Side-chain edits in a nanobody directed at an Oligoflexus thioredoxin family protein

The starting design is a 120-residue nanobody modelled against a thioredoxin family protein from Oligoflexus.

Target sequence: MNEIQGSEAFQSKIIATGGSFLLDFWGPSCAPCIDLNRALEALENDYHGKLTFVKINADEEIDIATQYGIRGLPTLILIHKGKIVDRWIGVMAMATLKAKLDKALGALM

Starting nanobody: QVQLVESGGGLVQPGGSLRLSCAASGFTISNNVMSWVRQAPGEGFEWVSSIYPDGRIRDGDSAKGRFTTSRDDAKNTLYLQMSNLQPEDTGVYYCATMRYHRYYGALYSWGQGTQVTVSS

In silico complex, binder last:
């Protein structure tokens, strides 16, 4: 799972591309975030060509986290064509995560 | 219980200075990343600066060269010294920190804010 570092990379790789991205806002001191990152890595290949997973360290990318109104960790944000489509806050089981992703991708048609 | 209480805002003329304070209780600020965030009227939130547990400071674009973040660990208080204030600096200034929990993740704790108005 790729990591975004810096506002310039965020703009050029995520916002300007026109693609679909799942943004994973996490922190190294957030144990539930580490567990969610592991679940996302396990799911990543199932969404190849449909949804690109990226992680953003909220302790280091404070301006991006502030811009997106991050109020807690973990937070997942679904981006499509540079716009927020959905947002999920808190821990969730892998089955719940997959159901949310599949539902959100279906709605993008 | 965690509390963050900002103070020191007010009305100043362009070019003026203000010192904002954030008194924290219920946790130790030197163990946390402490941040200043502001909101101009009708705008989104803008990160101003942060100080890390090890004392490292990171400034957003609006703070560079004009604002200085510091903390007093004995008083558990965060400071923002602002100089050469301009009308664009008008807004509500918040003290904020990400509070980590072993089982639940993290929550951002914010104060109620202090108003800074820069006008002639």
């Amino acid at each position: 799972m790729n990591e975004i570092q810096g506002s310039e990379a965020f703009q050029s790789k995520i916002i300007a591309t026109g693609g679909s991205f799942l943004l994973d806002f996490w922190g190294p001191s957030c144990a539930p975030c580490i567990d969610l990152n592991r679940a996302l890595e396990a799911l990543e290949n199932d969404y190849h060509g449909k949804l690109t997973f990226v992680k953003i360290n909220a302790d280091e990318e404070i301006d991006i986290a502030t811009q997106y109104g991050i109020r807690g960790l973990p937070t997942l944000i679904l981006i499509h064509k540079g716009k927020i489509v959905d947002r999920w806050i808190g821990v969730m089981a892998m089955a719940t995560l997959k159901a949310k992703l599949d539902k959100a991708l279906g709605a993008l048609m | 219980q965690v509390q963050l209480v900002e103070s020191g805002g007010g009305l100043v003329q362009p070019g003026g200075s203000l010192r904002l304070s954030c008194a924290a209780s219920g946790f130790t600020i030197s163990n946390n990343v402490m941040s200043w965030v502001r909101q101009a009227p009708g705008e989104g939130f803008e990160w101003v600066s942060s100080i890390y547990p090890d004392g490292r400071i990171r400034d957003g674009d609006s703070a560079k060269g004009r604002f200085t973040t510091s903390r007093d660990d004995a008083k558990n208080t965060l400071y923002l010294q602002m100089s050469n204030l301009q009308p664009e600096d008008t807004g509500v200034y918040y003290c904020a920190t990400m509070r980590y929990h072993r089982y639940y993740g993290a929550l951002y704790s914010w104060g109620q804010g202090t108003q800074v108005t820069v006008s002639s």

All structures and binding changes described here are computational predictions rather than observations. Residues are numbered sequentially along each chain, without an antibody numbering scheme.

The binder's CDR3 lies along target loops: Met98 packs against the target's Leu73, while Tyr100 meets its Ser29, Cys30 and Leu73 and hydrogen-bonds to its Asp59. Binder Ala106 and Tyr108 pair backbone to backbone with target Leu73 and Arg71. From CDR2, Tyr52, Arg56 and Arg58 make polar contacts with the target's Asp59 and Glu60, and framework Val37 and Trp47 rest on a target helix around Thr66. Each variant edits the running best, initially this design.

1. In the variant combining His101 to Tyr and Leu107 to Arg, the binder's predicted hold on the target is stronger. CDR3 position 101 only grazes target Pro32 with either ring. Leu107 brushes target Arg71 and Gly72, whereas the arginine hydrogen-bonds to the backbone of target Leu73. That bond may explain the gain, though neither edit is isolated. Both are carried forward.

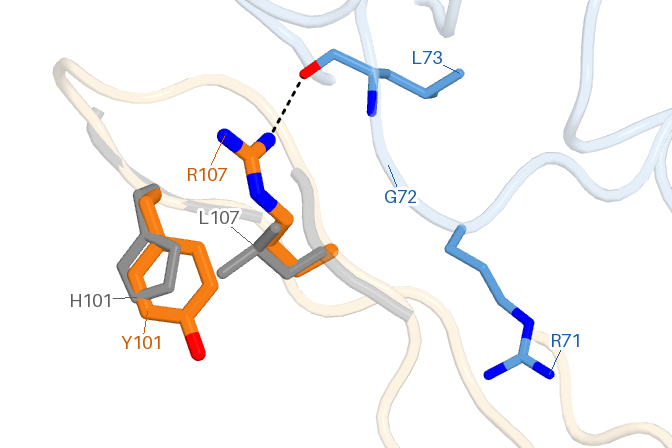
Leu107 to Arg and His101 to Tyr with target Arg71, Gly72 and Leu73; old side chains are gray, new ones orange and target residues blue. In every panel, a dashed line is a polar contact in that particular model; a bond that most other predictions lack is treated as absent in the text.

2. Carrying Tyr104 to Asn, the binder is predicted to bind like the running best. Both residues merely skim target Pro32 and Leu73, suggesting that this CDR3 ring contributes little. The edit is not kept.

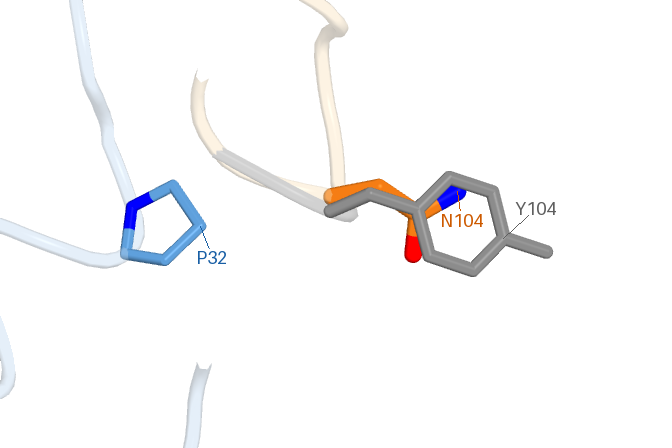
Tyr104 to Asn beside target Pro32.

3. Computed affinity following Tyr100 to Thr and Ala106 to Gly turns out lower. Threonine still meets target Ser29 but loses the packing on Cys30 and the bond to Asp59. Glycine keeps the backbone pairing with target Leu73 but has no methyl group to pack against it. Either loss could be responsible.

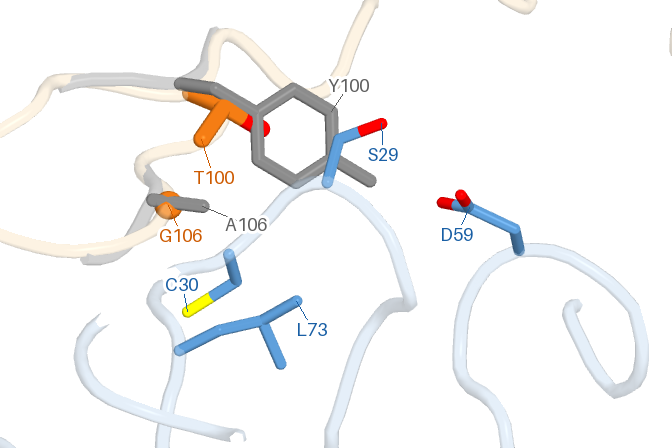
Tyr100 to Thr and Ala106 to Gly with target Ser29, Cys30, Asp59 and Leu73.

4. The binder with Met98 to Tyr is predicted to outbind the running best. The tyrosine retains methionine's contact with target Leu73, adds packing on Ala58 and hydrogen-bonds to the Ile70 backbone, although binder Tyr108 stops packing on Ile70. A broad, rigid ring plausibly fills this space better than a flexible chain. Tyr98 is carried forward.

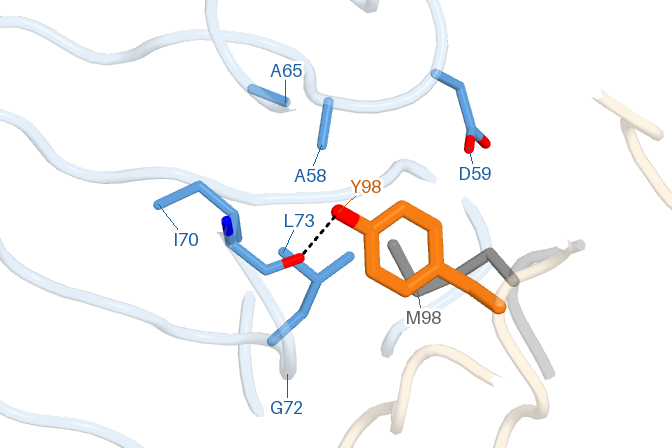
Met98 to Tyr among target Ala58, Asp59, Ala65, Ile70, Gly72 and Leu73.

5. In the Tyr100 to His variant, the modelled hold is essentially unchanged. Histidine preserves the packing on target Ser29 and Cys30 and exchanges the Asp59 hydrogen bond for one to the Ser29 backbone. A smaller aromatic ring apparently suffices, but the running best retains tyrosine.

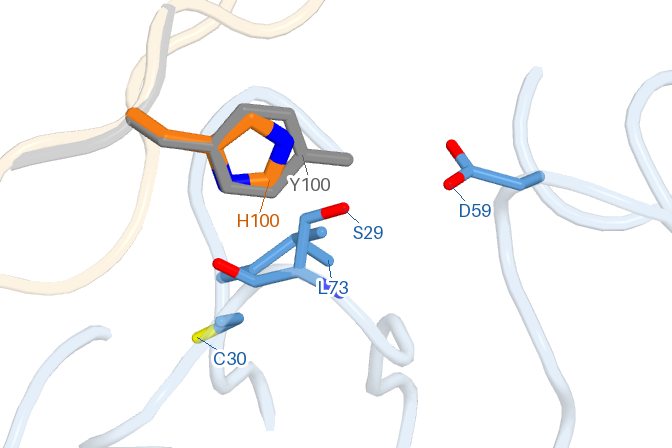
Tyr100 to His with target Ser29, Cys30, Asp59 and Leu73.

6. Carrying Tyr100 to Asn, the binder is expected to bind far worse than the running best. Asparagine touches target Ser29 but loses Cys30 and Asp59. Since histidine also gives up Asp59, the missing ring and its packing on Cys30 are the likelier cause.

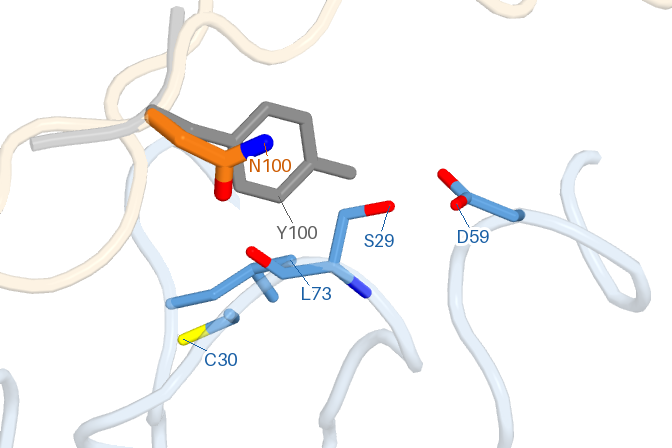
Tyr100 to Asn with target Ser29, Cys30, Asp59 and Leu73.

7. Predicted affinity following Ser35 to Leu and Tyr100 to Val turns out much lower. CDR1 position 35 stays at the margin of target Ile62, while valine keeps only target Ser29. The disturbance spreads: binder Arg56 loses its salt bridge to target Glu60, and binder Tyr98 leaves target Ala58 and Ile70 to bond with Asp59. Binder Tyr108 regains target Ile70, evidently without compensating.

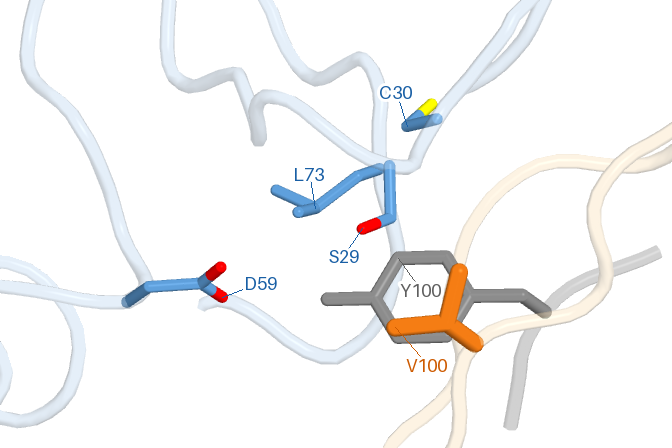
Tyr100 to Val with target Ser29, Cys30, Asp59 and Leu73.

8. The binder with Tyr101 to Ile and Tyr103 to Arg underperforms the running best in the prediction. Position 101 loses its faint contact with target Pro32, and position 103 remains at the fringe of target Pro32 and Val91. Such small changes in contact do not explain the decline.

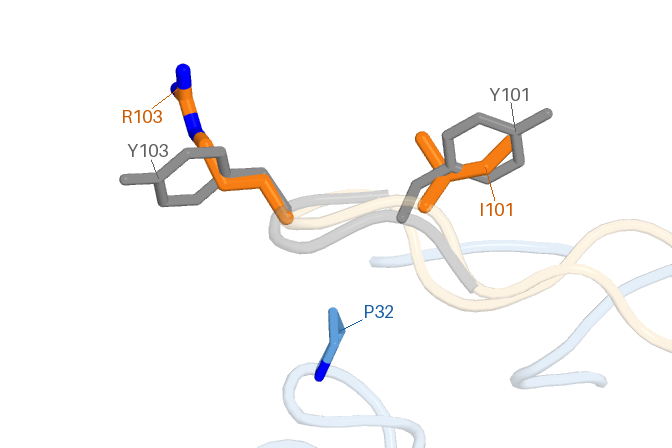
Tyr103 to Arg and Tyr101 to Ile near target Pro32.

9. In the variant with Ser50 to Leu, Tyr52 to His and Arg102 to Leu, the predicted hold is far weaker. The model finds no reliable placement, so the new contacts are unknown. Previously Tyr52 bonds to the target's Asp59 backbone, while Ser50 grazes its Ile62 and Arg102 its Ala31 and Pro32. Crowding at position 50 and loss of that bond are both possible causes.

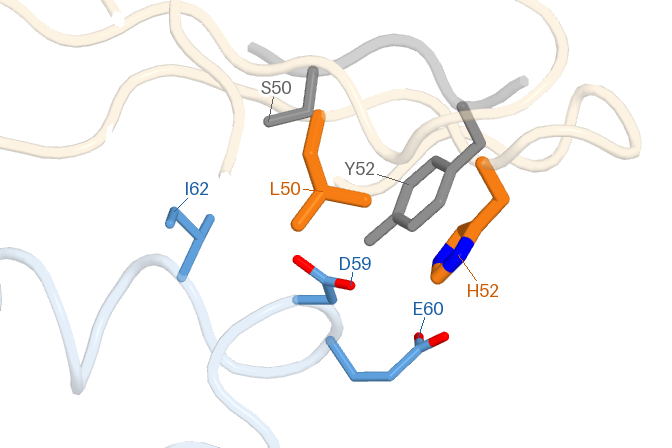
Tyr52 to His and Ser50 to Leu with target Asp59, Glu60 and Ile62.

10. Carrying Tyr100 to Arg, the binder is predicted to bind far worse than the running best, and its position becomes uncertain. A long, charged chain seems a poor replacement for a ring against target Ser29 and Cys30, even with acidic Asp59 nearby.

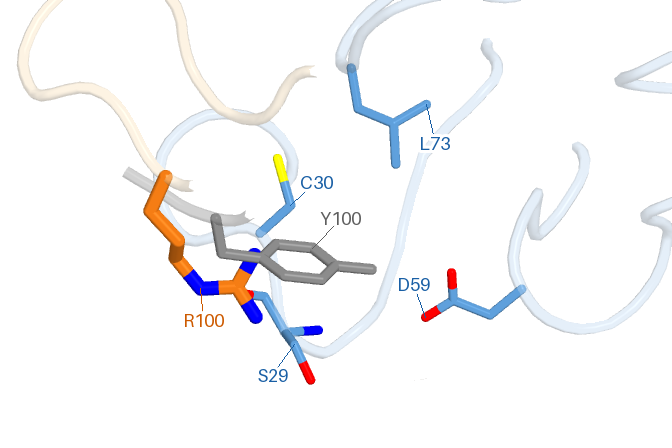
Tyr100 to Arg with target Ser29, Cys30, Asp59 and Leu73.

11. Modelled affinity following Arg102 to Lys, Tyr103 to Arg and Gly105 to Ser turns out much lower. Positions 102 and 103 lose their light contacts around target Pro32, and serine brushes target Pro32 and Leu73 but no longer Cys30. These contacts hardly account for so large a drop; glycine may permit a CDR3 turn that serine strains.

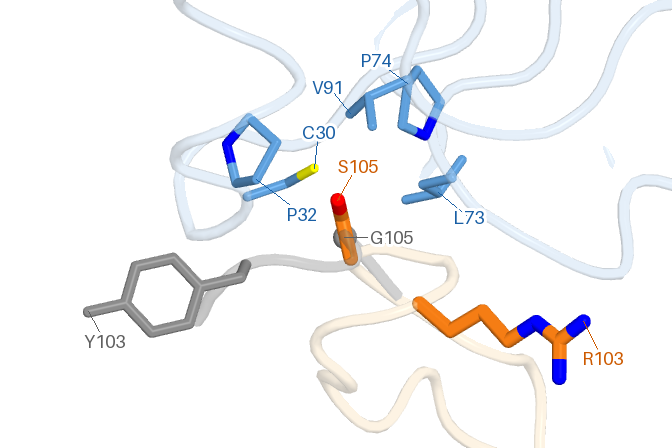
Gly105 to Ser and Tyr103 to Arg with target Cys30, Pro32, Leu73, Pro74 and Val91.

12. The binder with Arg58 to Tyr, Tyr101 to Phe and Tyr108 to His is predicted to underperform the running best severely. No dependable arrangement emerges. The edits disturb Arg58, which bonds to the target's Glu60 backbone, and Tyr108, which pairs with and packs on its Arg71, as well as peripheral Tyr101. Their effects cannot be separated.

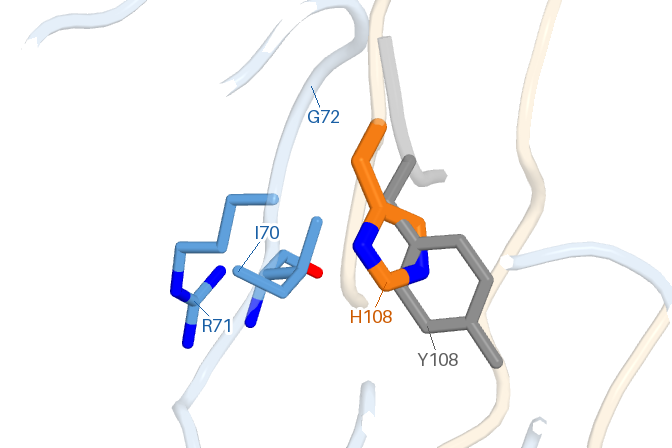
Tyr108 to His beside target Ile70, Arg71 and Gly72.

13. In the Ala106 to Thr variant, the computed hold is far weaker, and the binder cannot be placed with confidence. Alanine packs on target Leu73 while their backbones pair. At such close range, a branched side chain probably lacks room.

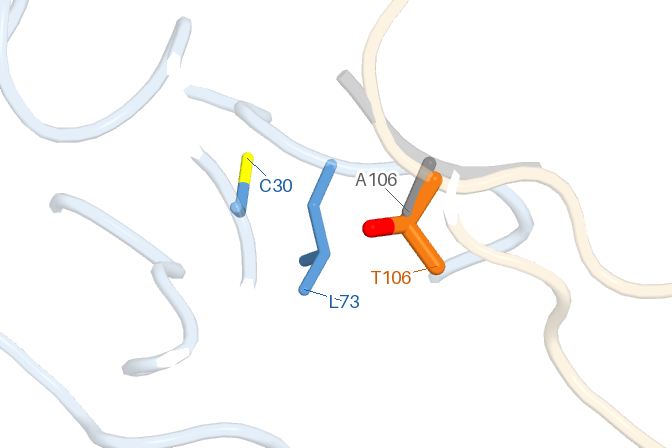
Ala106 to Thr with target Cys30 and Leu73.

14. Carrying Val33 to Ala and Gly105 to Glu, the binder is expected to bind far worse than the running best, again with no settled position. Alanine shortens the CDR1 side chain that packs on target Asp59. Glutamate adds bulk and charge near target Cys30, Pro32 and Leu73, a largely nonpolar patch. Either edit could be costly.

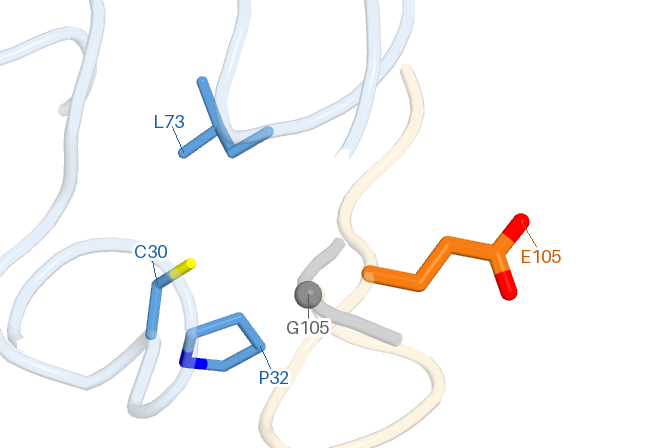
Gly105 to Glu near target Cys30, Pro32 and Leu73.

15. Predicted affinity following Tyr100 to Thr and Tyr108 to Gly turns out much lower. Threonine packs on and bonds to target Ser29 but loses Cys30 and Asp59. Glycine preserves the backbone pairing with target Arg71 without the ring's packing, although binder Tyr98 now contacts that arginine. Hydrogen bonds apparently cannot make up for the lost aromatic surface.

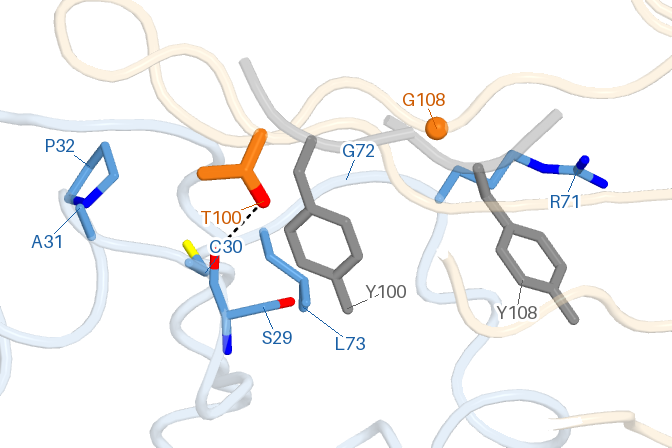
Tyr100 to Thr and Tyr108 to Gly with target Ser29, Cys30, Ala31, Pro32, Arg71, Gly72 and Leu73.

16. The binder with Tyr52 to Trp, Arg56 to Lys and Tyr100 to His is predicted to underperform the running best. Tryptophan trades the bond to the target's Asp59 backbone for packing on its Ile62, and lysine maintains the salt bridge to its Glu60. Histidine packs on target Ser29 and Cys30 but bonds to neither Asp59 nor Ser29. Because histidine alone is neutral, suspicion falls on the CDR2 edits or on the combination.

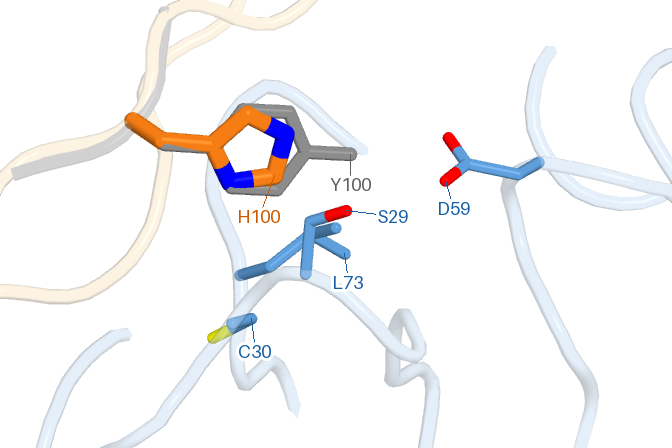
Tyr100 to His with target Ser29, Cys30, Asp59 and Leu73.

17. In the Tyr98 to Phe variant, the predicted hold is about the same. Phenylalanine loses the bond to the target's Ile70 backbone but packs on its Ala58, Gly72 and Leu73. The ring, more than the hydroxyl, therefore seems to underlie the advantage over methionine. Tyr98 stays.

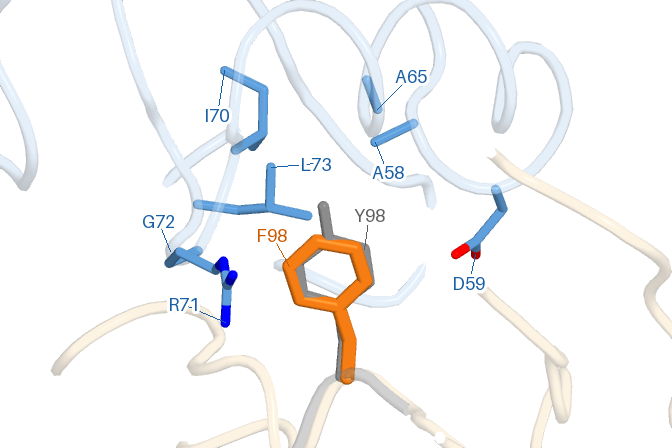
Tyr98 to Phe among target Ala58, Asp59, Ala65, Ile70, Arg71, Gly72 and Leu73.

18. Carrying Val33 to Leu, Arg58 to Lys and Tyr104 to Ser, the binder is predicted to bind better than the running best. Leucine still packs on target Asp59, and serine remains peripheral. Lysine keeps the bond to the target's Glu60 backbone and adds a salt bridge to its side chain. Meanwhile binder Tyr98 loses target Ala58, and binder Tyr100 its bond to target Asp59. The new charge pair may outweigh these losses, but no edit is isolated. All three are kept.

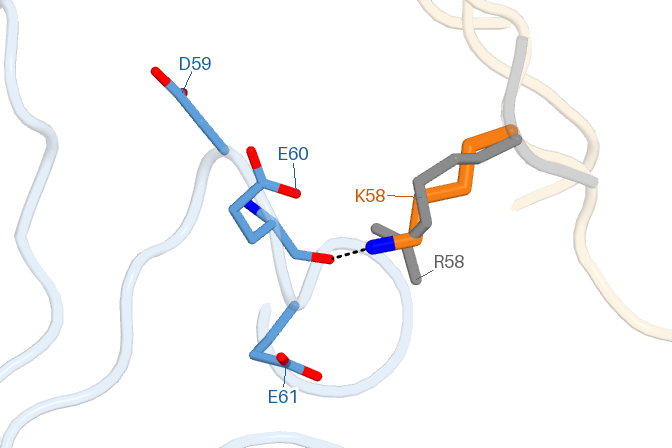
Arg58 to Lys with target Asp59, Glu60 and Glu61.

Variant 18 is the overall best, with a confidently modelled interface and predicted binding far stronger than at the start. It carries Val33 to Leu, Arg58 to Lys, Met98 to Tyr, His101 to Tyr, Tyr104 to Ser and Leu107 to Arg.

Final nanobody: QVQLVESGGGLVQPGGSLRLSCAASGFTISNNLMSWVRQAPGEGFEWVSSIYPDGRIKDGDSAKGRFTTSRDDAKNTLYLQMSNLQPEDTGVYYCATYRYYRYSGARYSWGQGTQVTVSS

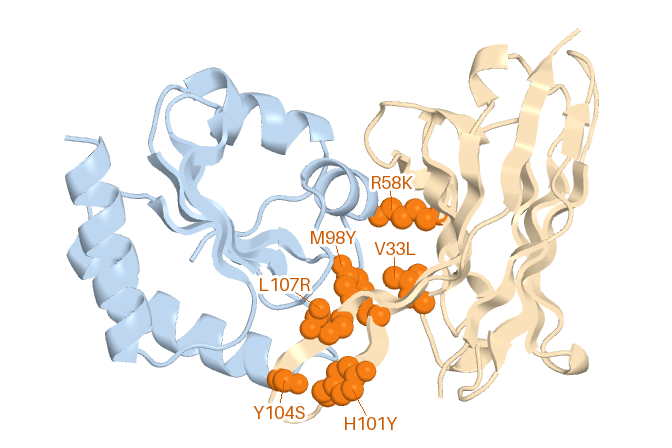
The final complex, with the target pale blue, the binder pale orange and side chains that differ from the start as orange spheres.

For this target, the predictions favor aromatic rings at binder position 98 (Tyr or Phe, against target Leu73) and position 100 (Tyr or His, against target Ser29 and Cys30). Binder Ala106 and Tyr108 supply backbone pairing and packing at target Leu73 and Arg71, with framework Phe45 and Trp110 also meeting Arg71 and Trp47 resting on the target helix. The target's acidic Asp59 and Glu60 are best matched by binder Leu33, Tyr52 and basic residues at 56 and 58. Binder position 104 accepts small polar residues.

The predictions argue against nonaromatic replacements at binder position 100 and a branched residue at 106. Less certainly, since these edits come only in combination, they discourage replacing the binder's Gly105, Tyr52, Tyr103 or Tyr108.